User: The target is a DUF4176 domain-containing protein from Bacillus.

Target sequence: MGQNLELELLPIGSVIMFKDWEHPLMVYGRKQMDSETKRTWDYVCCYFPHGNISSEYNFFLNHEDISSVLHLGFINEAELEFQKLFKKEVEEKR

Starting nanobody, numbered sequentially: QVQLVESGGGLVQAGGSLRLSCAASGSIFSVSNLGWYRQAPGKQRELVAAITSRGRINYADSVKGRFTISRDNAKNTVYLQMNSLKPGDTAVYYCNLKVLRRRYIVDYWGQGTQVTVSS

The two are predicted to dock like this:
């Protein structure tokens, strides 16, 4: 693991701010399809630190909706390997 | 749904104090922004005080230094301590809760409690 971490998507457990809303959210899923809209989103989030309270408070959002990152989630070798799938997918769509 | 129930209003002499309480139902109080608004007869409803889920507080200029908003997330309750009350503070006071639900901010309102300040 090098000192220069290039991540395609934020790791699980990252705590973020959504647009102008002041209460932080936490990433707990990535590249998830919302069954109600049939859209695939970069992230599914919940309120931090409350977690997954109910389906009404699951927040499907894309990276551009994030106004700031308060905390970067845990990164180990497994996470870095998983990130390669996201990087490969982006490169193949070029 | 969230239900909001205000209490603590009443009749008080100028210079006196009152403490309003607003109890909220449900599981989302701690992630919500809370506020107190008031409406006097013939006037528009105005913000009195607001407190965000992260504890950031704003007051209307007319009450700054006299009123204190606070919240107790364990009791799902928001408070307004009103000191040095003036006849101009006479109004119906409303509790407000704002919460992000999916992609929208949703507002919930209480039914209001009357505060009357006699001279």
């Amino acid at each position: 693991m090098g000192q220069n971490l290039e991540l395609e998507l934020l790791p699980i457990g990252s705590v973020i701010m959504f647009k102008d809303w002041e209460h932080p959210l936490m990433v707990y899923g990535r590249k998830q399809m919302d069954s109600e809209t049939k859209r695939t989103w970069d992230y599914v989030c919940c309120y931090f630190p409350h977690g997954n309270i109910s389906s009404e408070y699951n927040f499907f959002l894309n990276h551009e909706d994030i106004s700031s990152v308060l905390h970067l989630g845990f990164i180990n070798e497994a996470e870095l390997e998983f990130q390669k799938l996201f990087k490969k997918e982006v490169e193949e769509k070029r | 749904q969230v239900q909001l129930v205000e209490s603590g209003g009443g009749l008080v002499q100028a210079g006196g104090s009152l403490r309003l309480s607003c109890a909220a139902s449900g599981s989302i109080f701690s992630v919500s922004n809370l506020g107190w608004y008031r409406q006097a007869p013939g006037k528009q409803r105005e913000l009195v005080a607001a407190i965000t889920s992260r504890g950031r507080i704003n007051y209307a200029d007319s009450v700054k230094g006299r009123f204190t908003i606070s919240r107790d997330n364990a009791k799902n309750t928001v408070y307004l301590q009103m000191n040095s009350l003036k006849p101009g503070d006479t109004a119906v006071y409303y509790c407000n809760l704002k919460v992000l639900r999916r992609r929208y901010i949703v507002d919930y309102w209480g039914q209001g409690t009357q505060v009357t300040v006699s001279s």

All structures and effects on binding here are computed, not measured, and may be mistaken.

The first round makes S53A and L100I in the binder. S53 hydrogen-bonds to target H23, while L100 nestles against target F18, W21 and F59 and makes a backbone hydrogen bond to Y47. What happens?

Advisor: The variant is predicted to bind much more weakly, with no reliable pose to inspect. Alanine lacks serine's hydroxyl, and isoleucine branches nearer the backbone than leucine, which may fit the aromatic cluster poorly. Either could be responsible.

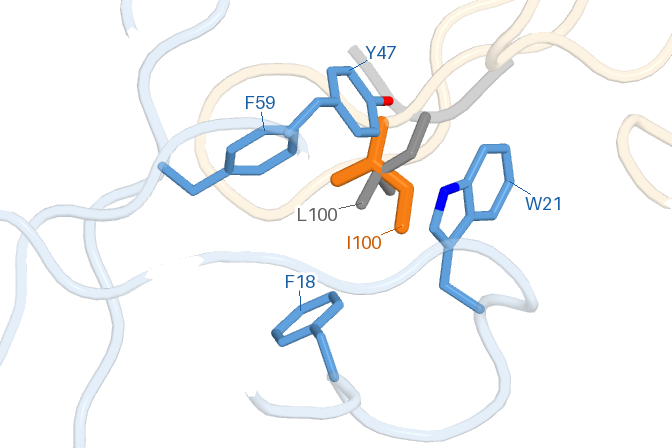
L100I beside target F18, W21, Y47 and F59, with the old side chain gray, the new one orange and target residues blue, as in all close-ups. The close-ups each come from a single predicted structure, whose polar contacts are dashed; a bond that most other predictions lack is treated as absent in the text.

User: What about L100F with I105P? Binder L100 sits in that aromatic cluster, and I105 rests on target W21.

Advisor: Much weaker binding is predicted, again without a trustworthy pose. Phenylalanine may be too bulky for leucine's place, or proline may distort CDR3.

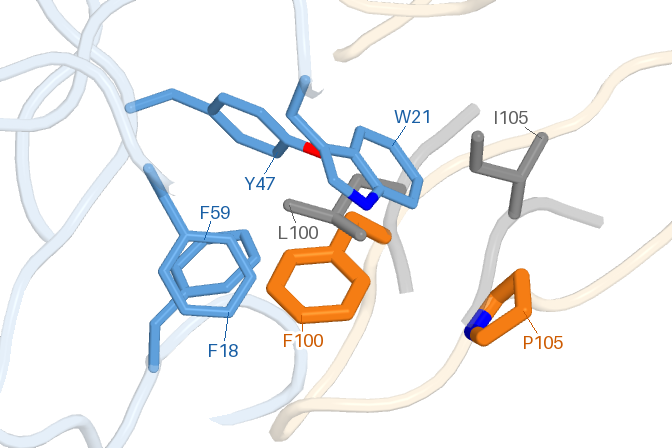
L100F and I105P with target F18, W21, Y47 and F59.

User: Next come S30N, L100I, R101N and R102L. Besides L100's contacts, S30 hydrogen-bonds to target H50, R101 pairs with target E56 and leans on Y57, and R102 forms a salt bridge with target E36 and a backbone bond with E56.

Advisor: This design is also predicted to bind far more weakly, and its placement is uncertain. It removes positive charges facing acidic residues, a plausible cost. All the failed poses so far share a change at L100, which suggests leucine matters without isolating it.

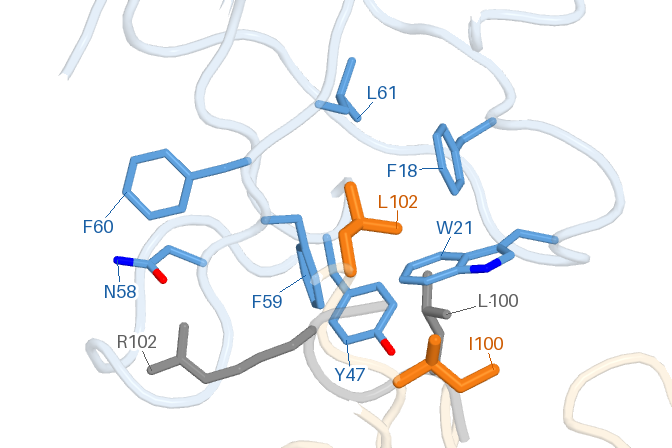
L100I and R102L among target F18, W21, Y47, N58, F59, F60 and L61.

User: And V31L, V99L, R101K and R102K? V31 touches target H23, Y47 and H50, V99 grazes target W21, Y47 and Y57, and the arginines pair with target E56 and E36.

Advisor: The prediction is weaker binding. Both lysines keep their salt bridges, L31 keeps valine's partners, and L99 meets target Y57. However, position 102 loses its backbone bond, and binder S30 and S53 lose their hydrogen bonds to the target histidines. Preserving charge seems insufficient if the loops shift.

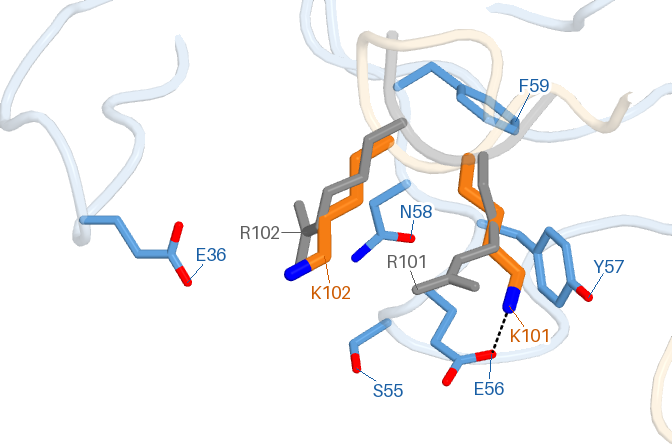
R102K and R101K near target E36, S55, E56, Y57, N58 and F59.

User: What do S27W and R101K do? S27, in CDR1, only brushes target I53, and R101 contacts target E56 and Y57.

Advisor: Together they are predicted to bind more tightly, and this design becomes the reference. W27 spreads across target Y47, H50, I53 and Y57, while K101 retains arginine's partners. Binder R103 loses a salt bridge to target D65. The indole probably drives the gain by covering a surface serine hardly reaches, though it is not tested alone.

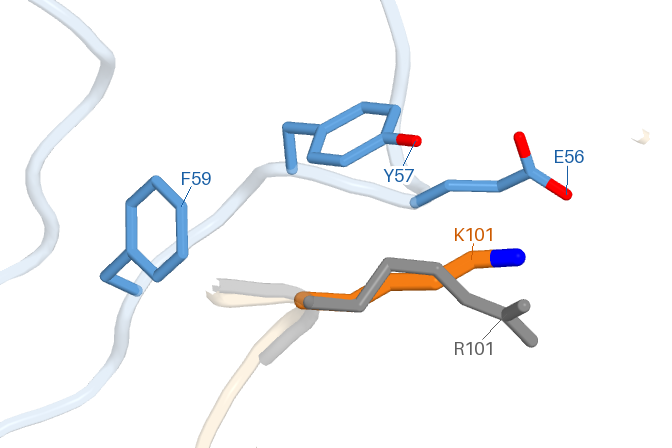
R101K with target E56, Y57 and F59.

User: Then there is Y104S, where the binder's tyrosine has no lasting contact with the target.

Advisor: Tighter binding is predicted, so S104 joins the reference. Serine makes no lasting contact either, leaving the gain unexplained by the interface. An effect on the shape of CDR3 is possible.

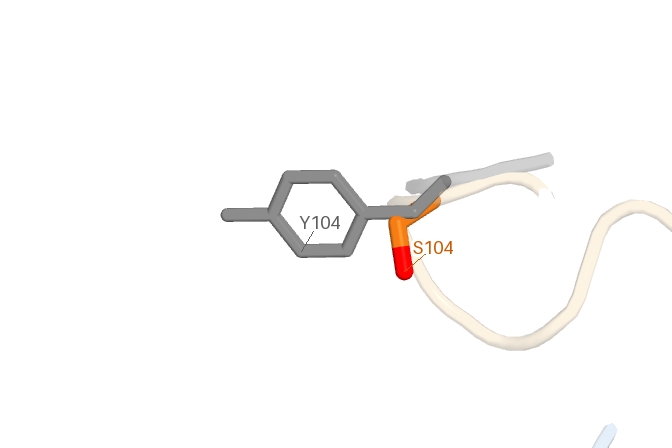
Y104S, with no target residue close enough to draw.

User: How do T52G and S53H fare in CDR2? T52 lies against target E22 and hydrogen-bonds to it, while S53 now only skims target E22 and H23.

Advisor: The pair is predicted to bind much more weakly. H53 contacts both residues and hydrogen-bonds to H23, but G52 scarcely reaches E22. Binder R56 also loses its salt bridge to E22, and binder N33 leaves target W21. The histidine's contacts apparently cannot make up for a loosened hold on E22.

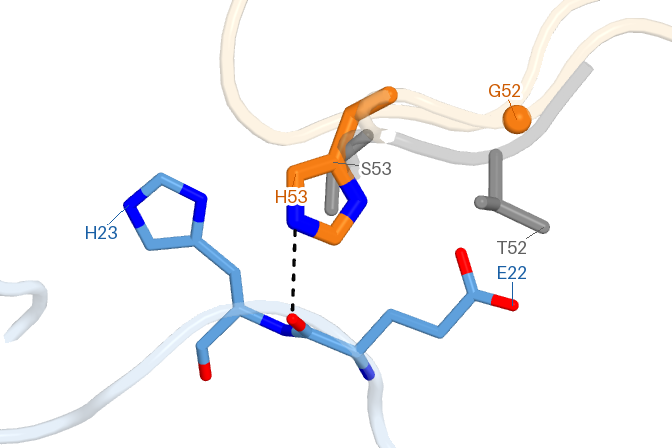
S53H and T52G beside target E22 and H23.

User: What about R56D alone? Binder R56 forms a salt bridge with target E22.

Advisor: This one is predicted to bind more weakly. D56 puts a negative charge next to E22, likely turning attraction into repulsion. Binder S53 regains its hydrogen bond to target H23, but R102 loses its backbone bond to target E56.

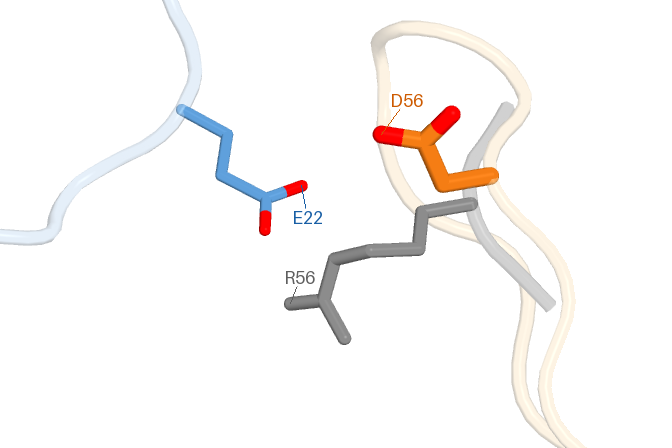
R56D next to target E22.

User: And I105R, replacing the isoleucine that rests on target W21?

Advisor: Predicted binding is about the same, so the reference stands. R105 trades the W21 contact for a salt bridge with target D20, while binder R103 gains one with target D34 and loses its hydrogen bond to the target's F60 backbone. These exchanges may cancel out.

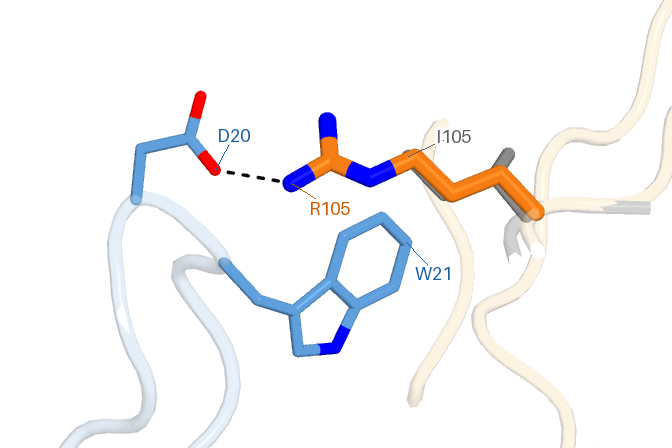
I105R with target D20 and W21.

User: The next round combines V31I, S53T, R102Q and I105V. V31 touches target H23 and Y47, S53 skims target E22 and H23, and I105 meets target W21. R102 now pairs with target D34 and E36 and contacts E56, including through the backbone.

Advisor: The combination is predicted to bind more weakly. I31, T53 and V105 keep similar contacts, but Q102 loses the salt bridges and backbone bond, merely grazing target S55, E56, N58 and F59. Binder W27 also slips off target Y47, and S30 off H50. Losing the charge at 102 is the likeliest cause, though it is not isolated.

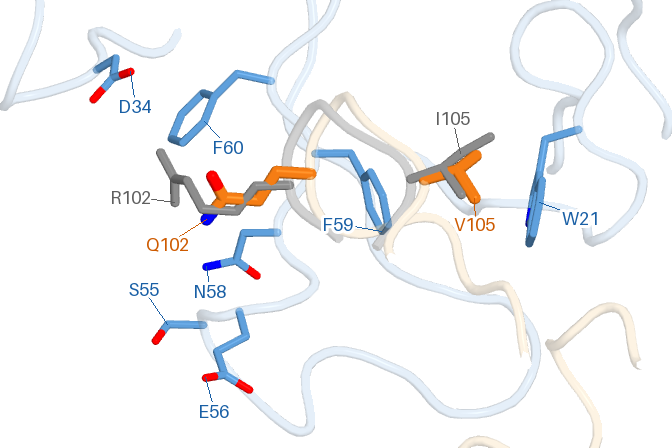
R102Q and I105V near target W21, D34, S55, E56, N58, F59 and F60.

User: What about S30N, K98E, R103V and I105R? S30 hydrogen-bonds to target H50, K98 grazes target W21, and I105 rests on it. R103 lies against target W41 and hydrogen-bonds to the F60 backbone.

Advisor: This design is predicted to bind more tightly and is the new reference. V103 sits against target W41 and F60, E98 and R105 both contact target W21, and R105 pairs with D20. N30 only brushes target H23. Binder V99 gains target Y47, and R102 switches its backbone bonding from target E56 to N58 and F60.

CDR3 may be settling more snugly along that target strand. Since I105R alone changes little, the gain probably needs at least one of the other substitutions.

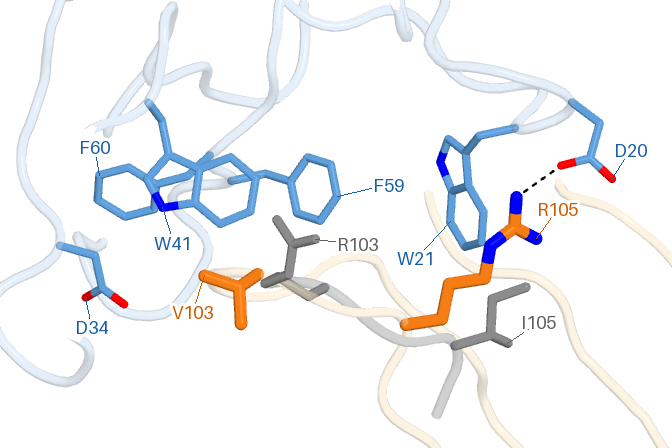
R103V and I105R with target D20, W21, D34, W41, F59 and F60.

User: Next are R54P and V99I. R54 touches target E22 and hydrogen-bonds to its backbone, and V99 lies against target Y47 and Y57.

Advisor: Little change in binding is predicted, and neither is kept. P54 still touches E22 without the hydrogen bond, and I99 keeps both tyrosines. Binder V31 gains target H50 and S53 bonds to target H23, while W27 loses target Y47, seemingly an even trade.

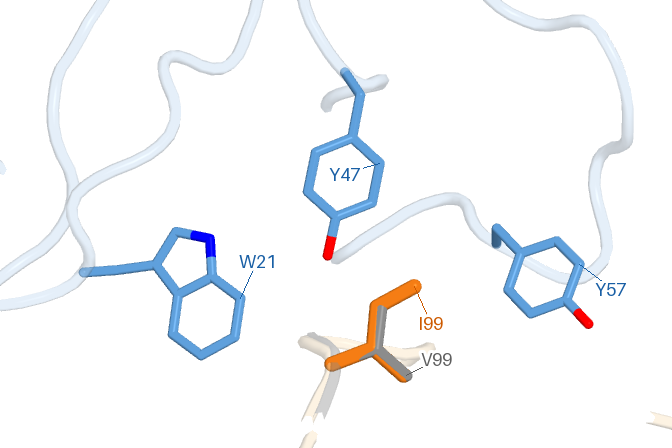
V99I with target W21, Y47 and Y57.

User: What if V99I is made alone, at that spot beside the target tyrosines?

Advisor: It is predicted to bind about as tightly as the reference, which stays. I99 contacts target Y57 but no longer Y47, so the extra carbon appears to add nothing useful.

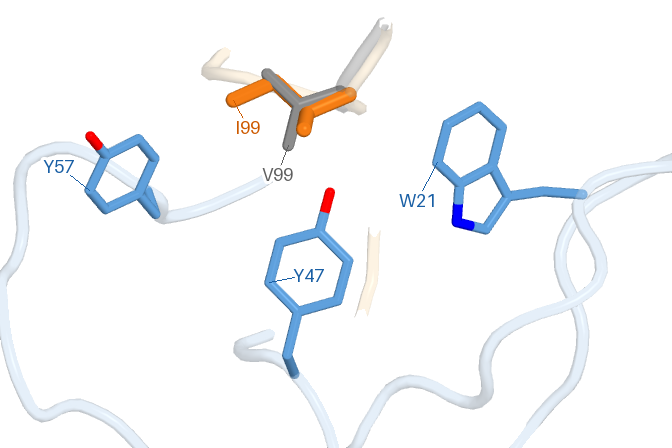
V99I on its own, near target W21, Y47 and Y57.

User: And R54P alone, at the arginine bonded to target E22's backbone?

Advisor: Again predicted binding holds level, and R54 stays. Proline keeps contact with E22, while binder V31 reaches target H50 and S53 bonds to target H23. The arginine's hydrogen bond looks dispensable, or is offset by these gains.

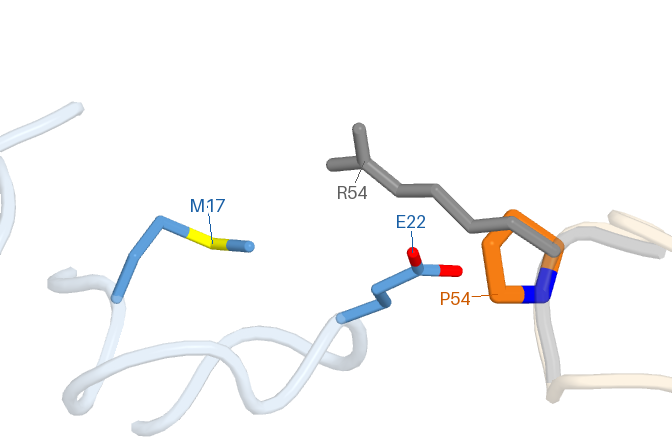
R54P beside target M17 and E22.

User: How about R102P? R102 has a salt bridge to target D34 and backbone bonds to N58 and F60.

Advisor: Far weaker binding is predicted. P102 touches target E56, Y57 and F59, but the salt bridge and backbone bonds vanish. Binder V99 loses both target tyrosines, and K101 packs less against target E56. Proline has neither a charge nor a backbone NH, so it probably breaks the pairing that positions CDR3.

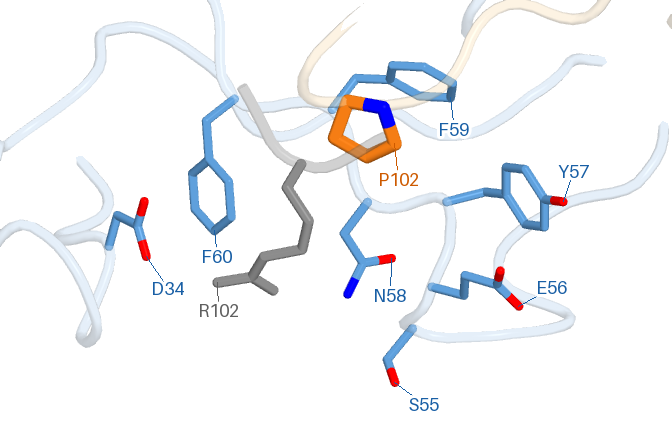
R102P among target D34, S55, E56, Y57, N58, F59 and F60.

User: What do S32A and V99I do together? S32 grazes target W21, and V99 contacts target Y47 and Y57.

Advisor: They leave predicted binding essentially unchanged and are not carried forward. A32 has no steady contact, I99 keeps only Y57, and binder K101 loses that tyrosine. The serine's glancing contact probably contributes little.

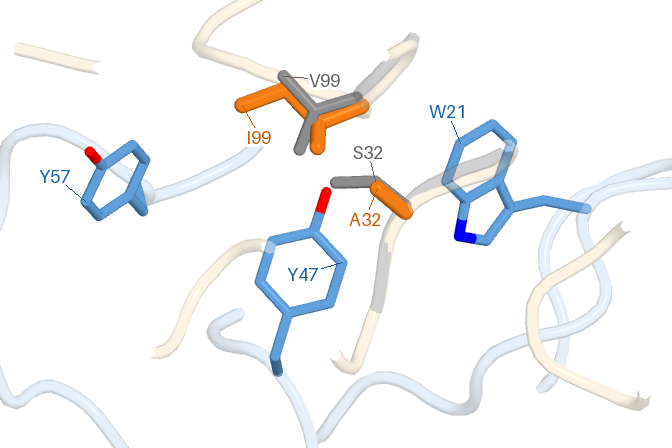
V99I and S32A with target W21, Y47 and Y57.

User: Then come I28V, V31A, R105S and Y108L. I28 touches target Y47 and Y57, V31 target H23 and Y47, and R105 target D20 and W21. Y108 brushes target E56 and Y57.

Advisor: This variant is predicted to bind more weakly. V28 and A31 keep their partners with smaller side chains, S105 loses the D20 salt bridge and hardly reaches W21, and L108 makes no steady contact. Thinner packing and the lost charge could both contribute.

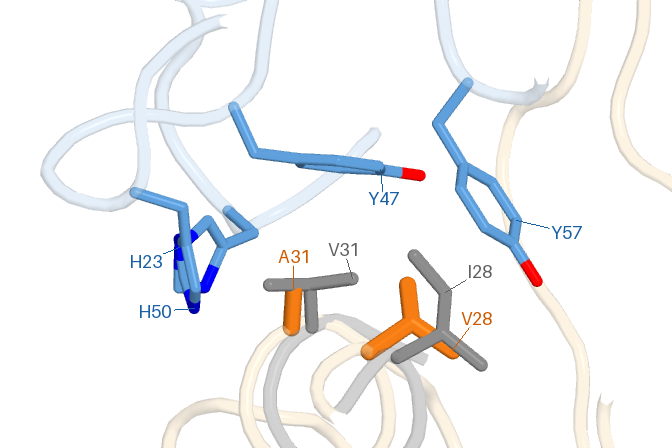
V31A and I28V near target H23, Y47, H50 and Y57.

User: Which design is best overall, and what does this target want?

Advisor: The reference from round 11 is best, carrying S27W, S30N, K98E, R101K, R103V, Y104S and I105R. It is predicted to bind much more tightly than the start, with a confidently modelled interface.

Final sequence: QVQLVESGGGLVQAGGSLRLSCAASGWIFNVSNLGWYRQAPGKQRELVAAITSRGRINYADSVKGRFTISRDNAKNTVYLQMNSLKPGDTAVYYCNLEVLKRVSRVDYWGQGTQVTVSS

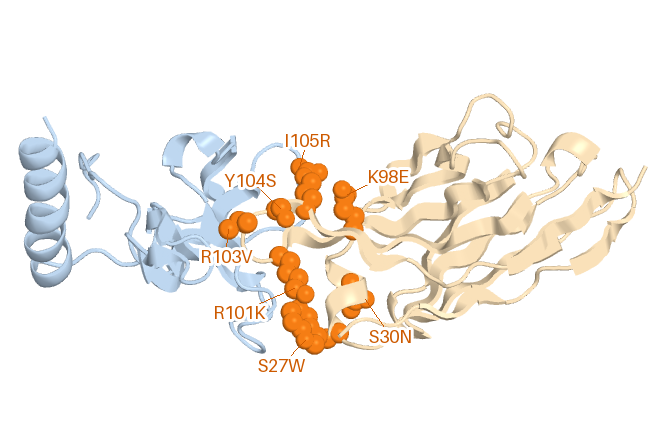
The final complex, with the target pale blue, the binder pale orange and side chains that differ from the start as orange spheres.

The predictions favor covering the target's aromatic surfaces: tryptophan at binder position 27 over target Y47, H50, I53 and Y57, aliphatic side chains at 28, 31 and 99 near Y47, leucine at 100 against F18, W21 and F59, and valine at 103 against W41 and F60. Several of these preferences rest on combined substitutions.

They also favor positive charges facing the target's acids, with binder R56 at E22, K101 at E56, R102 at D34 and R105 at D20. Binder T52 adds a hydrogen bond to target E22, and position 102 needs a backbone able to pair with the target. Serine is preferred to tyrosine at 104, while 32, 54 and 99 tolerate the substitutions seen in the later rounds.

The clearest things to avoid are an acid at binder position 56 and proline at 102. Replacing L100, or changing T52 and S53 together, also goes with much weaker predicted binding.